Mutating a nanobody against a chagasin domain protein

The target is the proteinase inhibitor I42 chagasin domain-containing protein from Vibrionaceae, possibly a single domain of it: MTMEKQEILPVPGAINKVALHQLANFIVDTNVSTGYTWSVIPDNSGTYKLTQIVNLETNIGLLGSPVKNIYQFEAIRQGTGRVCFVHCPPGSSEAVETVEVTIEVA

The starting binder is a 117-residue nanobody: QVQLVESGGGLVQAGGSLRLSCAASGILVSKHAMAWYRQDPGKQRALVARIISSRYRMYDDSVKGRFTISRDNAKNTVHLQMNSLKPEDTAVYYCNAFDLKQMQDYWGQGTQVTVSS

Predicted complex (target, then binder):
């Protein structure tokens, strides 16, 4: 199986065109020492589904290495979908940052 | 047991206003991402408005400037003020709550909004 990957642009308001059944990744950096977390809110449009969340350490072997969180989506139905990513302080549901990404499935 | 109960729908003339209310129990609206969705016959539910925190509100482009989402933490309610209504706003409107940690949706039963020309 050949994996098709499309880099998701992190810029708010960006429109990401994705072919049906194509995989798309959204990548955020996480500083584990702060306890801040990212969460994802789907729009329930039926155009995409979250297939996995992957945590990657960078600079393996280095103490305190930053972590990348990759949110992988599959386009499953033609149309427009919106994904909202929220960044929250430890123990809080009050977001300090939000990022909305638009997916256009052709 | 989580319950979301919508009210305030009905029949209104074009150009008029309605205020939808969503009463929540079993959850705190202050701890959830709250939203209003609409559903047209034969279509998927579509996001109309979302309130994520005290500072962040999102709207579909078709309602921006006409609709306002708000919440009242003391009464544990969420509202959608719908102004300058158009016939194309006619739909069933659903209240939604999303738990950010469990990634769990909760839905109300919906309230009909009908805008006559």
């Amino acid at each position: 199986m050949t994996m098709e990957k499309q880099e998701i642009l992190p810029v708010p308001g960006a429109i990401n065109k994705v072919a049906l059944h194509q995989l798309a990744n959204f990548i955020v950096d996480t500083n584990v020492s702060t306890g801040y977390t990212w969460s994802v809110i789907p729009d329930n449009s039926g155009t995409y589904k979250l297939t996995q969340i992957v945590n990657l350490e960078t600079n393996i072997g280095l103490l305190g290495s930053p972590v990348k969180n990759i949110y992988q989506f599959e386009a499953i139905r033609q149309g427009t979908g919106r994904v909202c990513f929220v960044h929250c302080p430890p123990g809080s549901s009050e977001a300090v940052e939000t990022v909305e990404v638009t997916i256009e499935v052709a | 047991q989580v319950q979301l109960v919508e009210s305030g729908g009905g029949l209104v003339q074009a150009g008029g206003s309605l205020r939808l209310s969503c009463a929540a129990s079993g959850i705190l609206v202050s701890k959830h991402a709250m939203a209003w969705y609409r559903q047209d016959p034969g279509k998927q539910r579509a996001l109309v408005a979302r309130i994520i925190s005290s500072r962040y509100r999102m709207y579909d482009d078709s309602v921006k400037g006409r609709f306002t989402i708000s919440r009242d933490n003391a009464k544990n309610t969420v509202h959608l003020q719908m102004n300058s209504l158009k016939p194309e706003d006619t739909a069933v409107y659903y209240c939604n709550a999303f738990d950010l940690k469990q990634m769990q949706d909760y839905w109300g039963q919906g309230t009909q909004v009908t805008v006559s020309s």

The site spans target strand residues, including the nonpolar I41, P42, V86 and V96, and loops carrying D43, N44, E94 and A95. The nanobody meets it through CDR2, CDR3 and the framework, where Y37 hydrogen bonds to target D43 and N44 and R71 forms a salt bridge with target E94.

Every structure and binding effect described here is predicted by computation, not measured. Numbering is sequential along each chain and follows no antibody scheme. Each step mutates the parent sequence, the best binder so far, and residues are the binder's unless assigned to the target.

Following R50L and F98W, predicted binding is greatly reduced. In the parent, R50 of CDR2 lies against target I41 and hydrogen bonds to the target P42 backbone, while F98 of CDR3 covers both residues. The variant cannot be placed reliably. Leucine's inability to make that bond or tryptophan's bulk could be responsible.

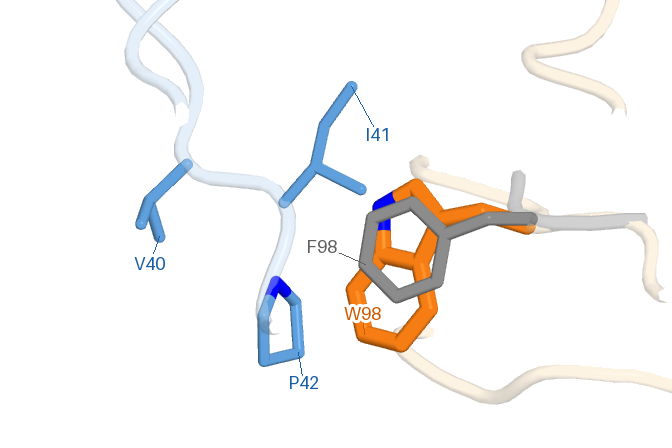
F98W overlaid on the parent pose, with the old side chain gray, the new one orange and target V40, I41 and P42 blue. Only one of the repeated predictions is pictured each time, with dashes for its possible hydrogen bonds; a bond that most other predictions lack is treated as absent in the text.

The predicted effect of Y56F with L100I is about neutral. In CDR2, F56 loses tyrosine's hydrogen bond to the target V96 backbone but keeps its packing and adds target E97. In CDR3, I100 retains target I41 and V86 while releasing target S39 and S93. Preserved nonpolar contact may suffice, but neither mutation is kept.

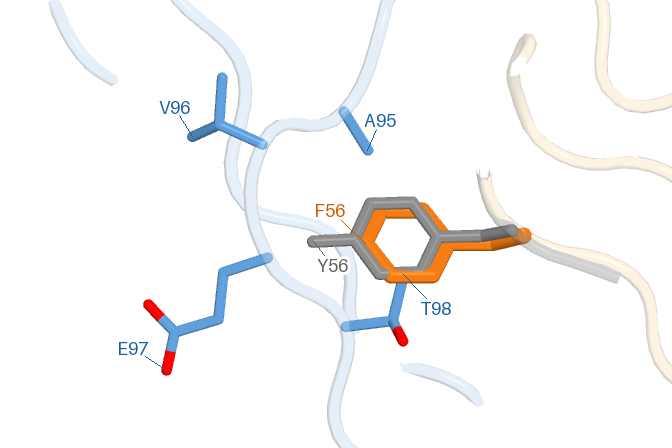
Y56F beside target A95, V96, E97 and T98.

The mutation I52K weakens predicted affinity. I52, in CDR2, rests on target I41 and V86, and no dependable complex emerges with lysine. A charge is probably costly to bury against these hydrophobic side chains.

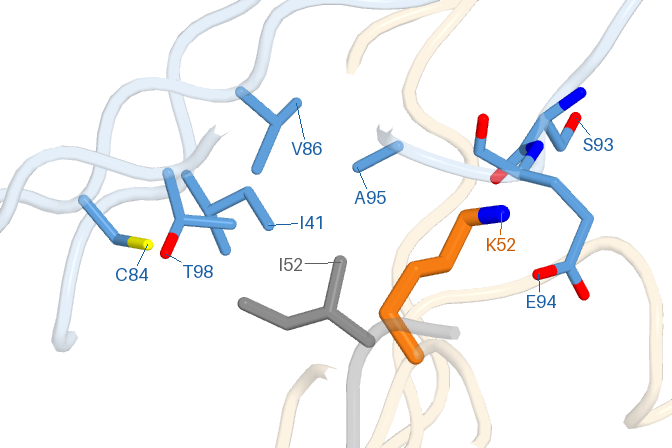
I52K overlaid on the parent pose near target I41, V86 and A95.

The variant with A33G and D105N is expected to bind about as strongly as the parent, which stays in place. Glycine removes a marginal CDR1 contact with target I41. In CDR3, N105 hydrogen bonds to target N44 as aspartate does, suggesting that the charge is dispensable, and Y37 gains packing against the same residue.

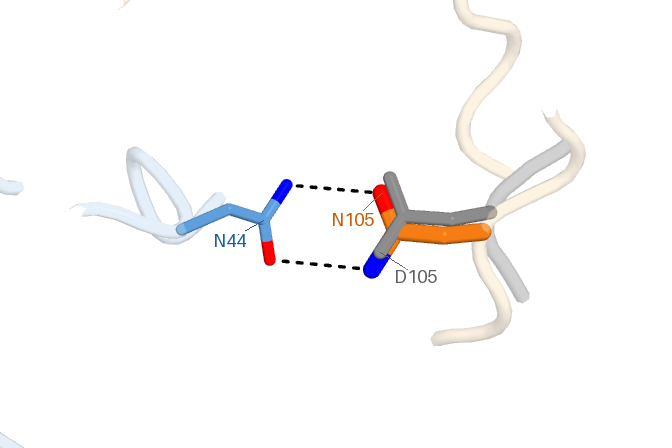
D105N beside target N44.

Following Y56H, M58Y and M103Q, modelled binding is enhanced. H56 keeps its packing with target V96 and T98 but loses target A95 and the backbone hydrogen bond. In CDR2, Y58 preserves methionine's contact with target E100 and also lies against target R82, hydrogen bonding to it. In CDR3, Q103 trades packing against target V40 for a bond to its backbone, while Y37 again gains contact with target N44. The new polar interactions plausibly help, although no mutation can be credited alone. All three enter the parent sequence.

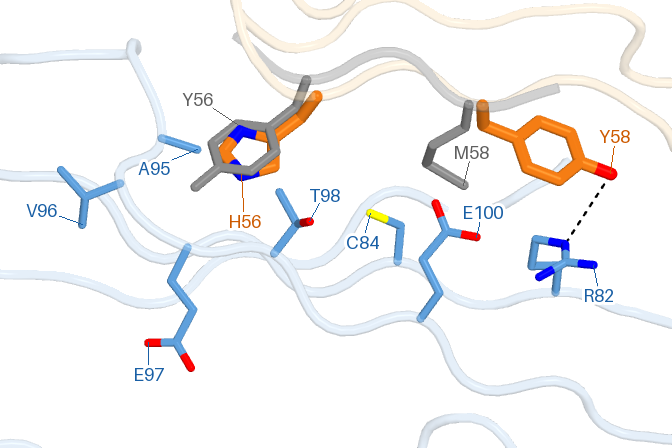
Y56H and M58Y among target R82, V96, T98 and E100.

The computed effect of I52V with D105N is an improvement, and both are carried forward. The smaller valine still touches target I41 and V86, and N105 keeps the bond to target N44. Elsewhere, A33 now packs against target I41 and framework W107 against target N44, so the gain may reflect closer seating of the nanobody.

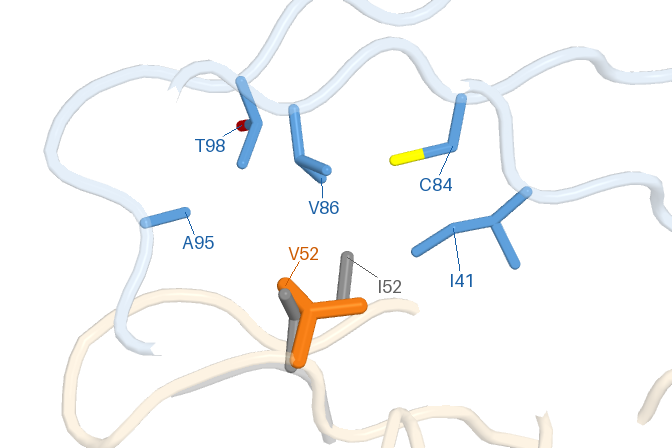
I52V beside target I41, V86 and A95.

On its own, L100I leaves predicted affinity about as it is and is not retained. Isoleucine again holds target I41 and V86 without reaching target S39 or S93, and V52 loses target V86. Either aliphatic shape appears acceptable here.

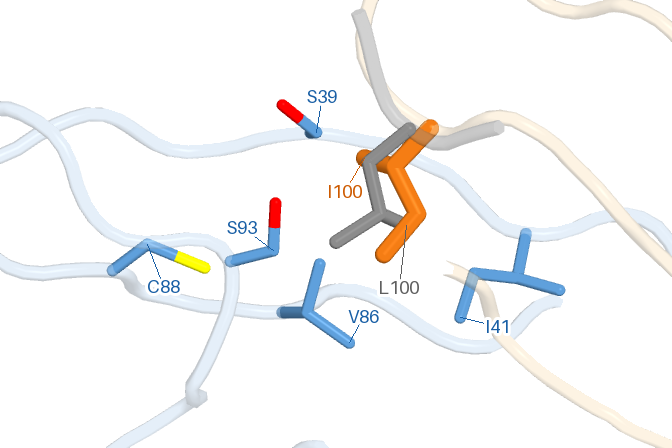
L100I among target S39, I41, V86 and S93.

The variant with R50F and Q103E is predicted to bind far less strongly. In this parent, R50 touches target I41 and forms a salt bridge with target E100, while Q103 bonds to the target V40 backbone. The variant has no reliable placement. Phenylalanine cannot form the salt bridge and glutamate cannot donate a hydrogen bond, so either mutation may contribute.

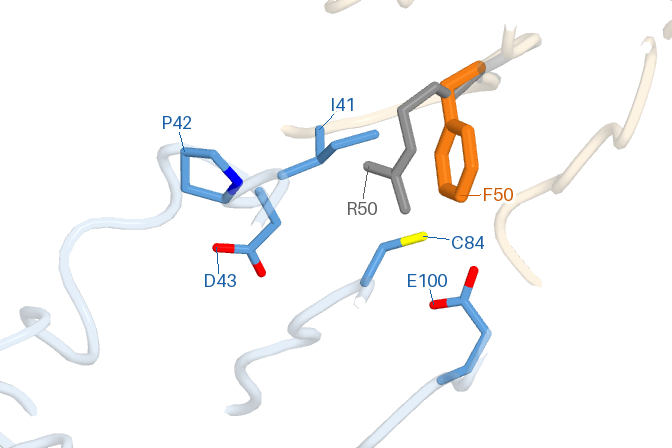
R50F overlaid on the parent pose near target I41, P42 and E100.

Following H56L, predicted binding is enhanced, and leucine joins the parent sequence. Where histidine touches target V96 and T98, leucine lies along target A95, V96 and E97. V52 leaves target I41 and V86 to pack against target A95 and form a backbone-to-backbone hydrogen bond with it, while A33 loses target I41. Leucine seems to let CDR2 settle against this stretch of the target.

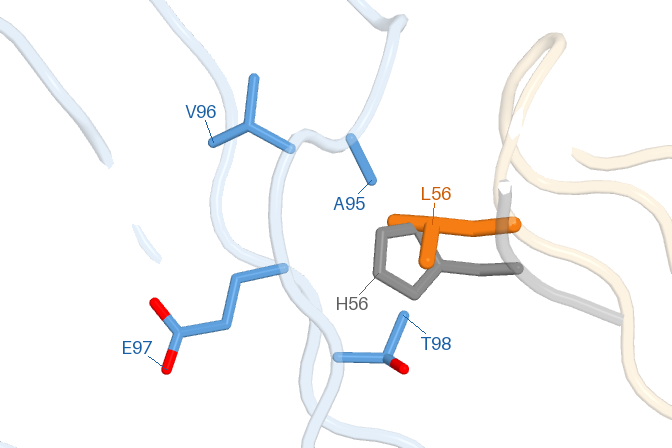
H56L beside target A95, V96, E97 and T98.

The effect of V52G on modelled binding is a large reduction. Valine supplies packing and a backbone bond at target A95, whereas the glycine variant yields no trustworthy complex. Glycine could in principle make the same bond, which suggests that the side chain is needed to fill space and steady the backbone.

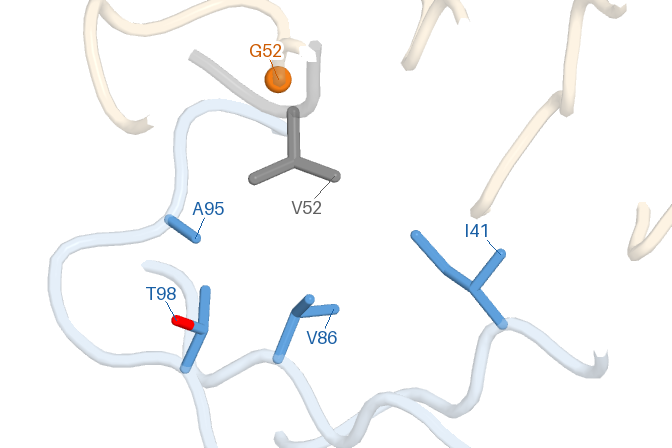
V52G near target I41, V86, A95 and T98.

Together, R50D and S54P weaken predicted affinity. D50 gives up target I41 and P42 for a salt bridge with target R82, which loses its hydrogen bond to Y58. In CDR2, P54 touches target E94 but, having no amide hydrogen, lacks serine's backbone bond to it. S53 also loses packing with target A95. New contacts from A33 to target I41 and Q103 to target L50 apparently cannot compensate.

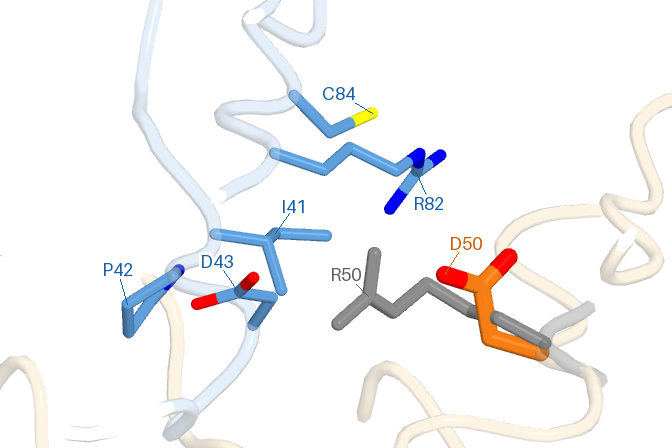
R50D among target I41, P42 and R82.

The variant with V52A and Y58Q is expected to bind much less strongly. A52 only grazes the target, losing the packing and backbone bond at target A95. Q58 loses target R82 and scarcely reaches target E100. A backbone bond from L100 to target S39 also disappears, so shrinking both side chains may loosen the wider interface.

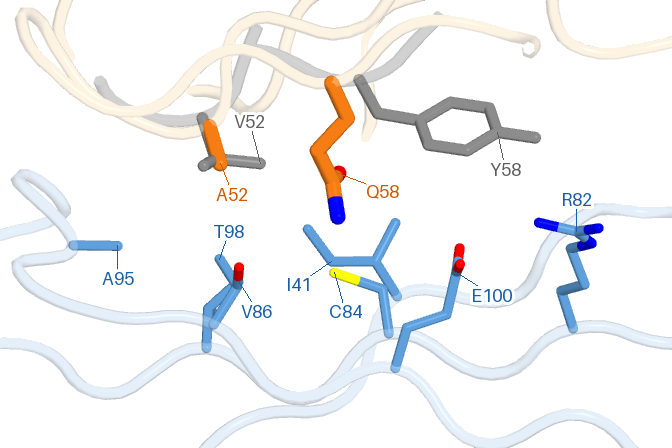
V52A and Y58Q near target R82, V86, A95 and E100.

Following S30N, R50Y and L100I, computed binding is sharply reduced, and the binder's placement becomes uncertain. In the parent, S30 of CDR1 merely brushes target E94, and L100 contacts target S39, I41, V86 and S93. Since L100I is neutral in an earlier parent, the likeliest cause is replacing R50 at target I41 and P42, though this step does not isolate it.

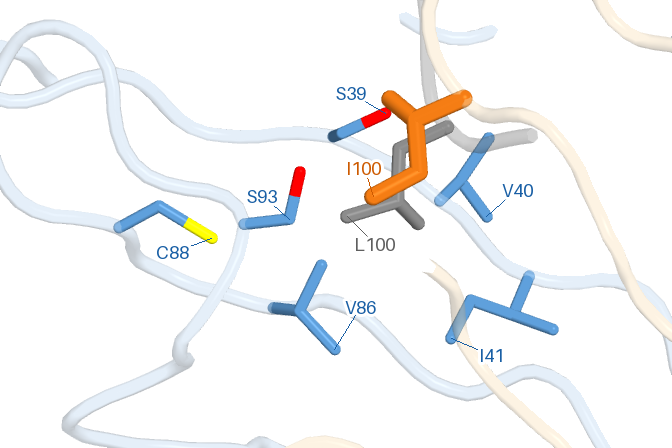
L100I overlaid on the parent pose near target S39, I41 and V86.

The predicted effect of the CDR3 mutations N96H, F98I and N105L is a large reduction in binding. In the parent, N96 lightly touches target N44, N105 hydrogen bonds to it, and F98 covers target I41 and P42. Losing the aromatic ring or the polar partner could matter, but there is no reliable complex to distinguish the causes.

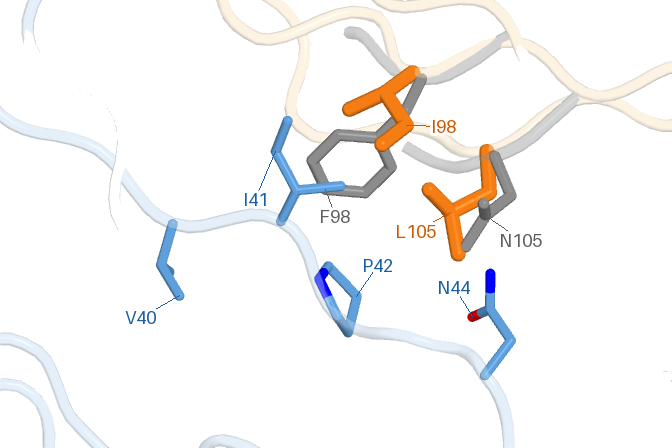
F98I and N105L overlaid on the parent pose near target I41, P42 and N44.

The mutation L56A weakens modelled affinity. Alanine loses leucine's contacts with target A95, V96 and E97 and hardly reaches target T98. V52 returns from target A95 to target I41, and R50 exchanges its bond to target P42 for a salt bridge with target E100. A larger side chain at 56 thus appears to help position its neighbors.

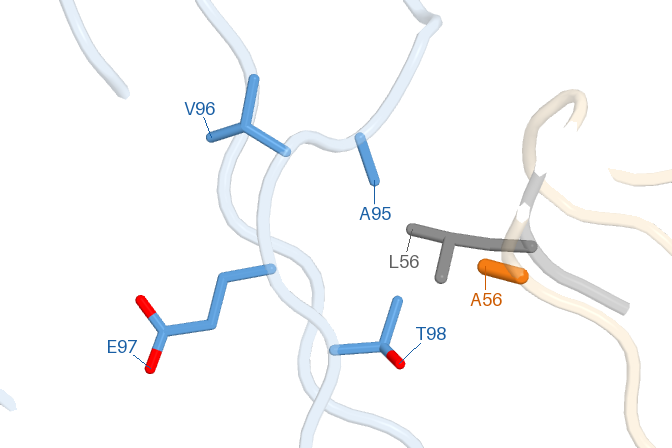
L56A beside target A95, V96, E97 and T98.

The variant with R50Y, L56M and F98L is predicted to bind far less strongly, and its binding geometry is unresolved. It replaces two residues resting on target I41 and P42, as well as the leucine along target A95 to E97. Losing arginine is a plausible cause, but the other mutations may share responsibility.

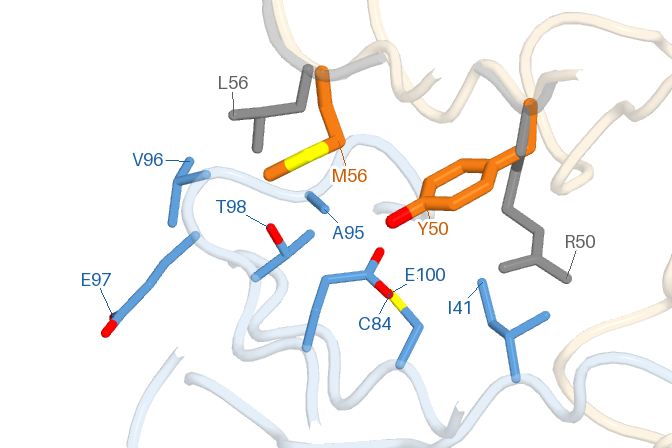
L56M and R50Y overlaid on the parent pose near target I41, A95, V96 and E100.

Following S53D, S54G and N96M, predicted binding is greatly reduced, with no dependable complex. In the parent, S53 of CDR2 touches target E94 and bonds to the target A95 backbone, the S54 backbone bonds to target E94, and N96 brushes target N44. Aspartate may repel target E94, and glycine may make the loop too flexible.

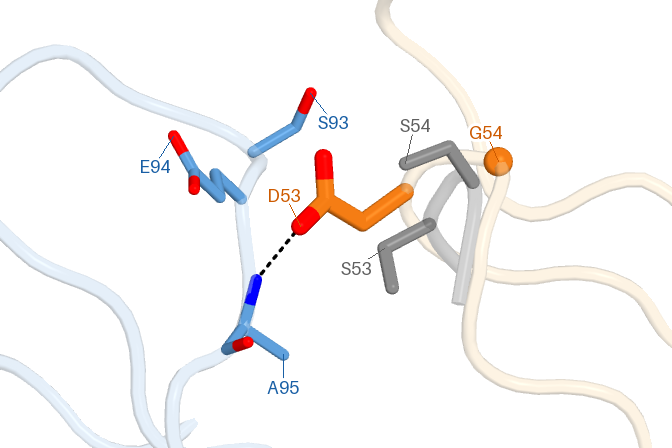
S53D and S54G near target S93, E94 and A95.

The best design carries I52V, Y56L, M58Y, M103Q and D105N and is predicted to bind far better than the start, with a confidently modelled interface: QVQLVESGGGLVQAGGSLRLSCAASGILVSKHAMAWYRQDPGKQRALVARIVSSRLRYYDDSVKGRFTISRDNAKNTVHLQMNSLKPEDTAVYYCNAFDLKQQQNYWGQGTQVTVSS

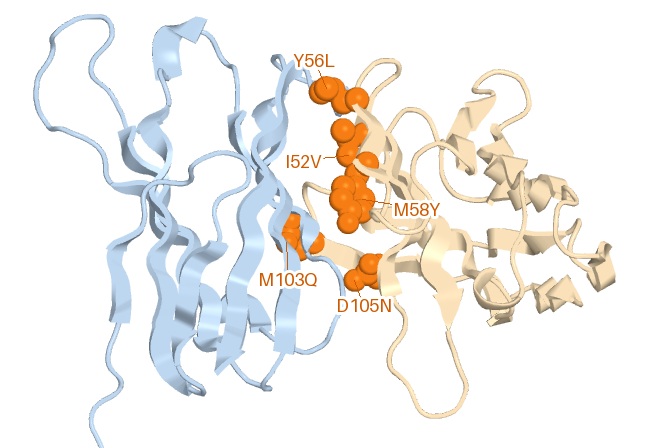
The final complex, with the target pale blue, the binder pale orange and side chains that differ from the start as orange spheres.

The predictions favor a binder that covers the target's nonpolar patch at I41, P42 and V86, using arginine at 50, phenylalanine at 98 and leucine or isoleucine at 100. Every variant replacing R50 or F98 fares worse, although neither is ever mutated alone. Along target E94 to E97, the preference is for valine at 52 and leucine at 56, with serines at 53 and 54 supplying hydrogen bonds.

Around this core, the predictions favor polar partners: Y58 for target R82, Q103 for the target V40 backbone, Y37 and N105 for target N44, and R71 for target E94. They argue against lysine or glycine at 52 and alanine at 56, and, less directly, against acidic residues at 50, 53 and 103, proline or glycine at 54, and a nonpolar side chain at 105.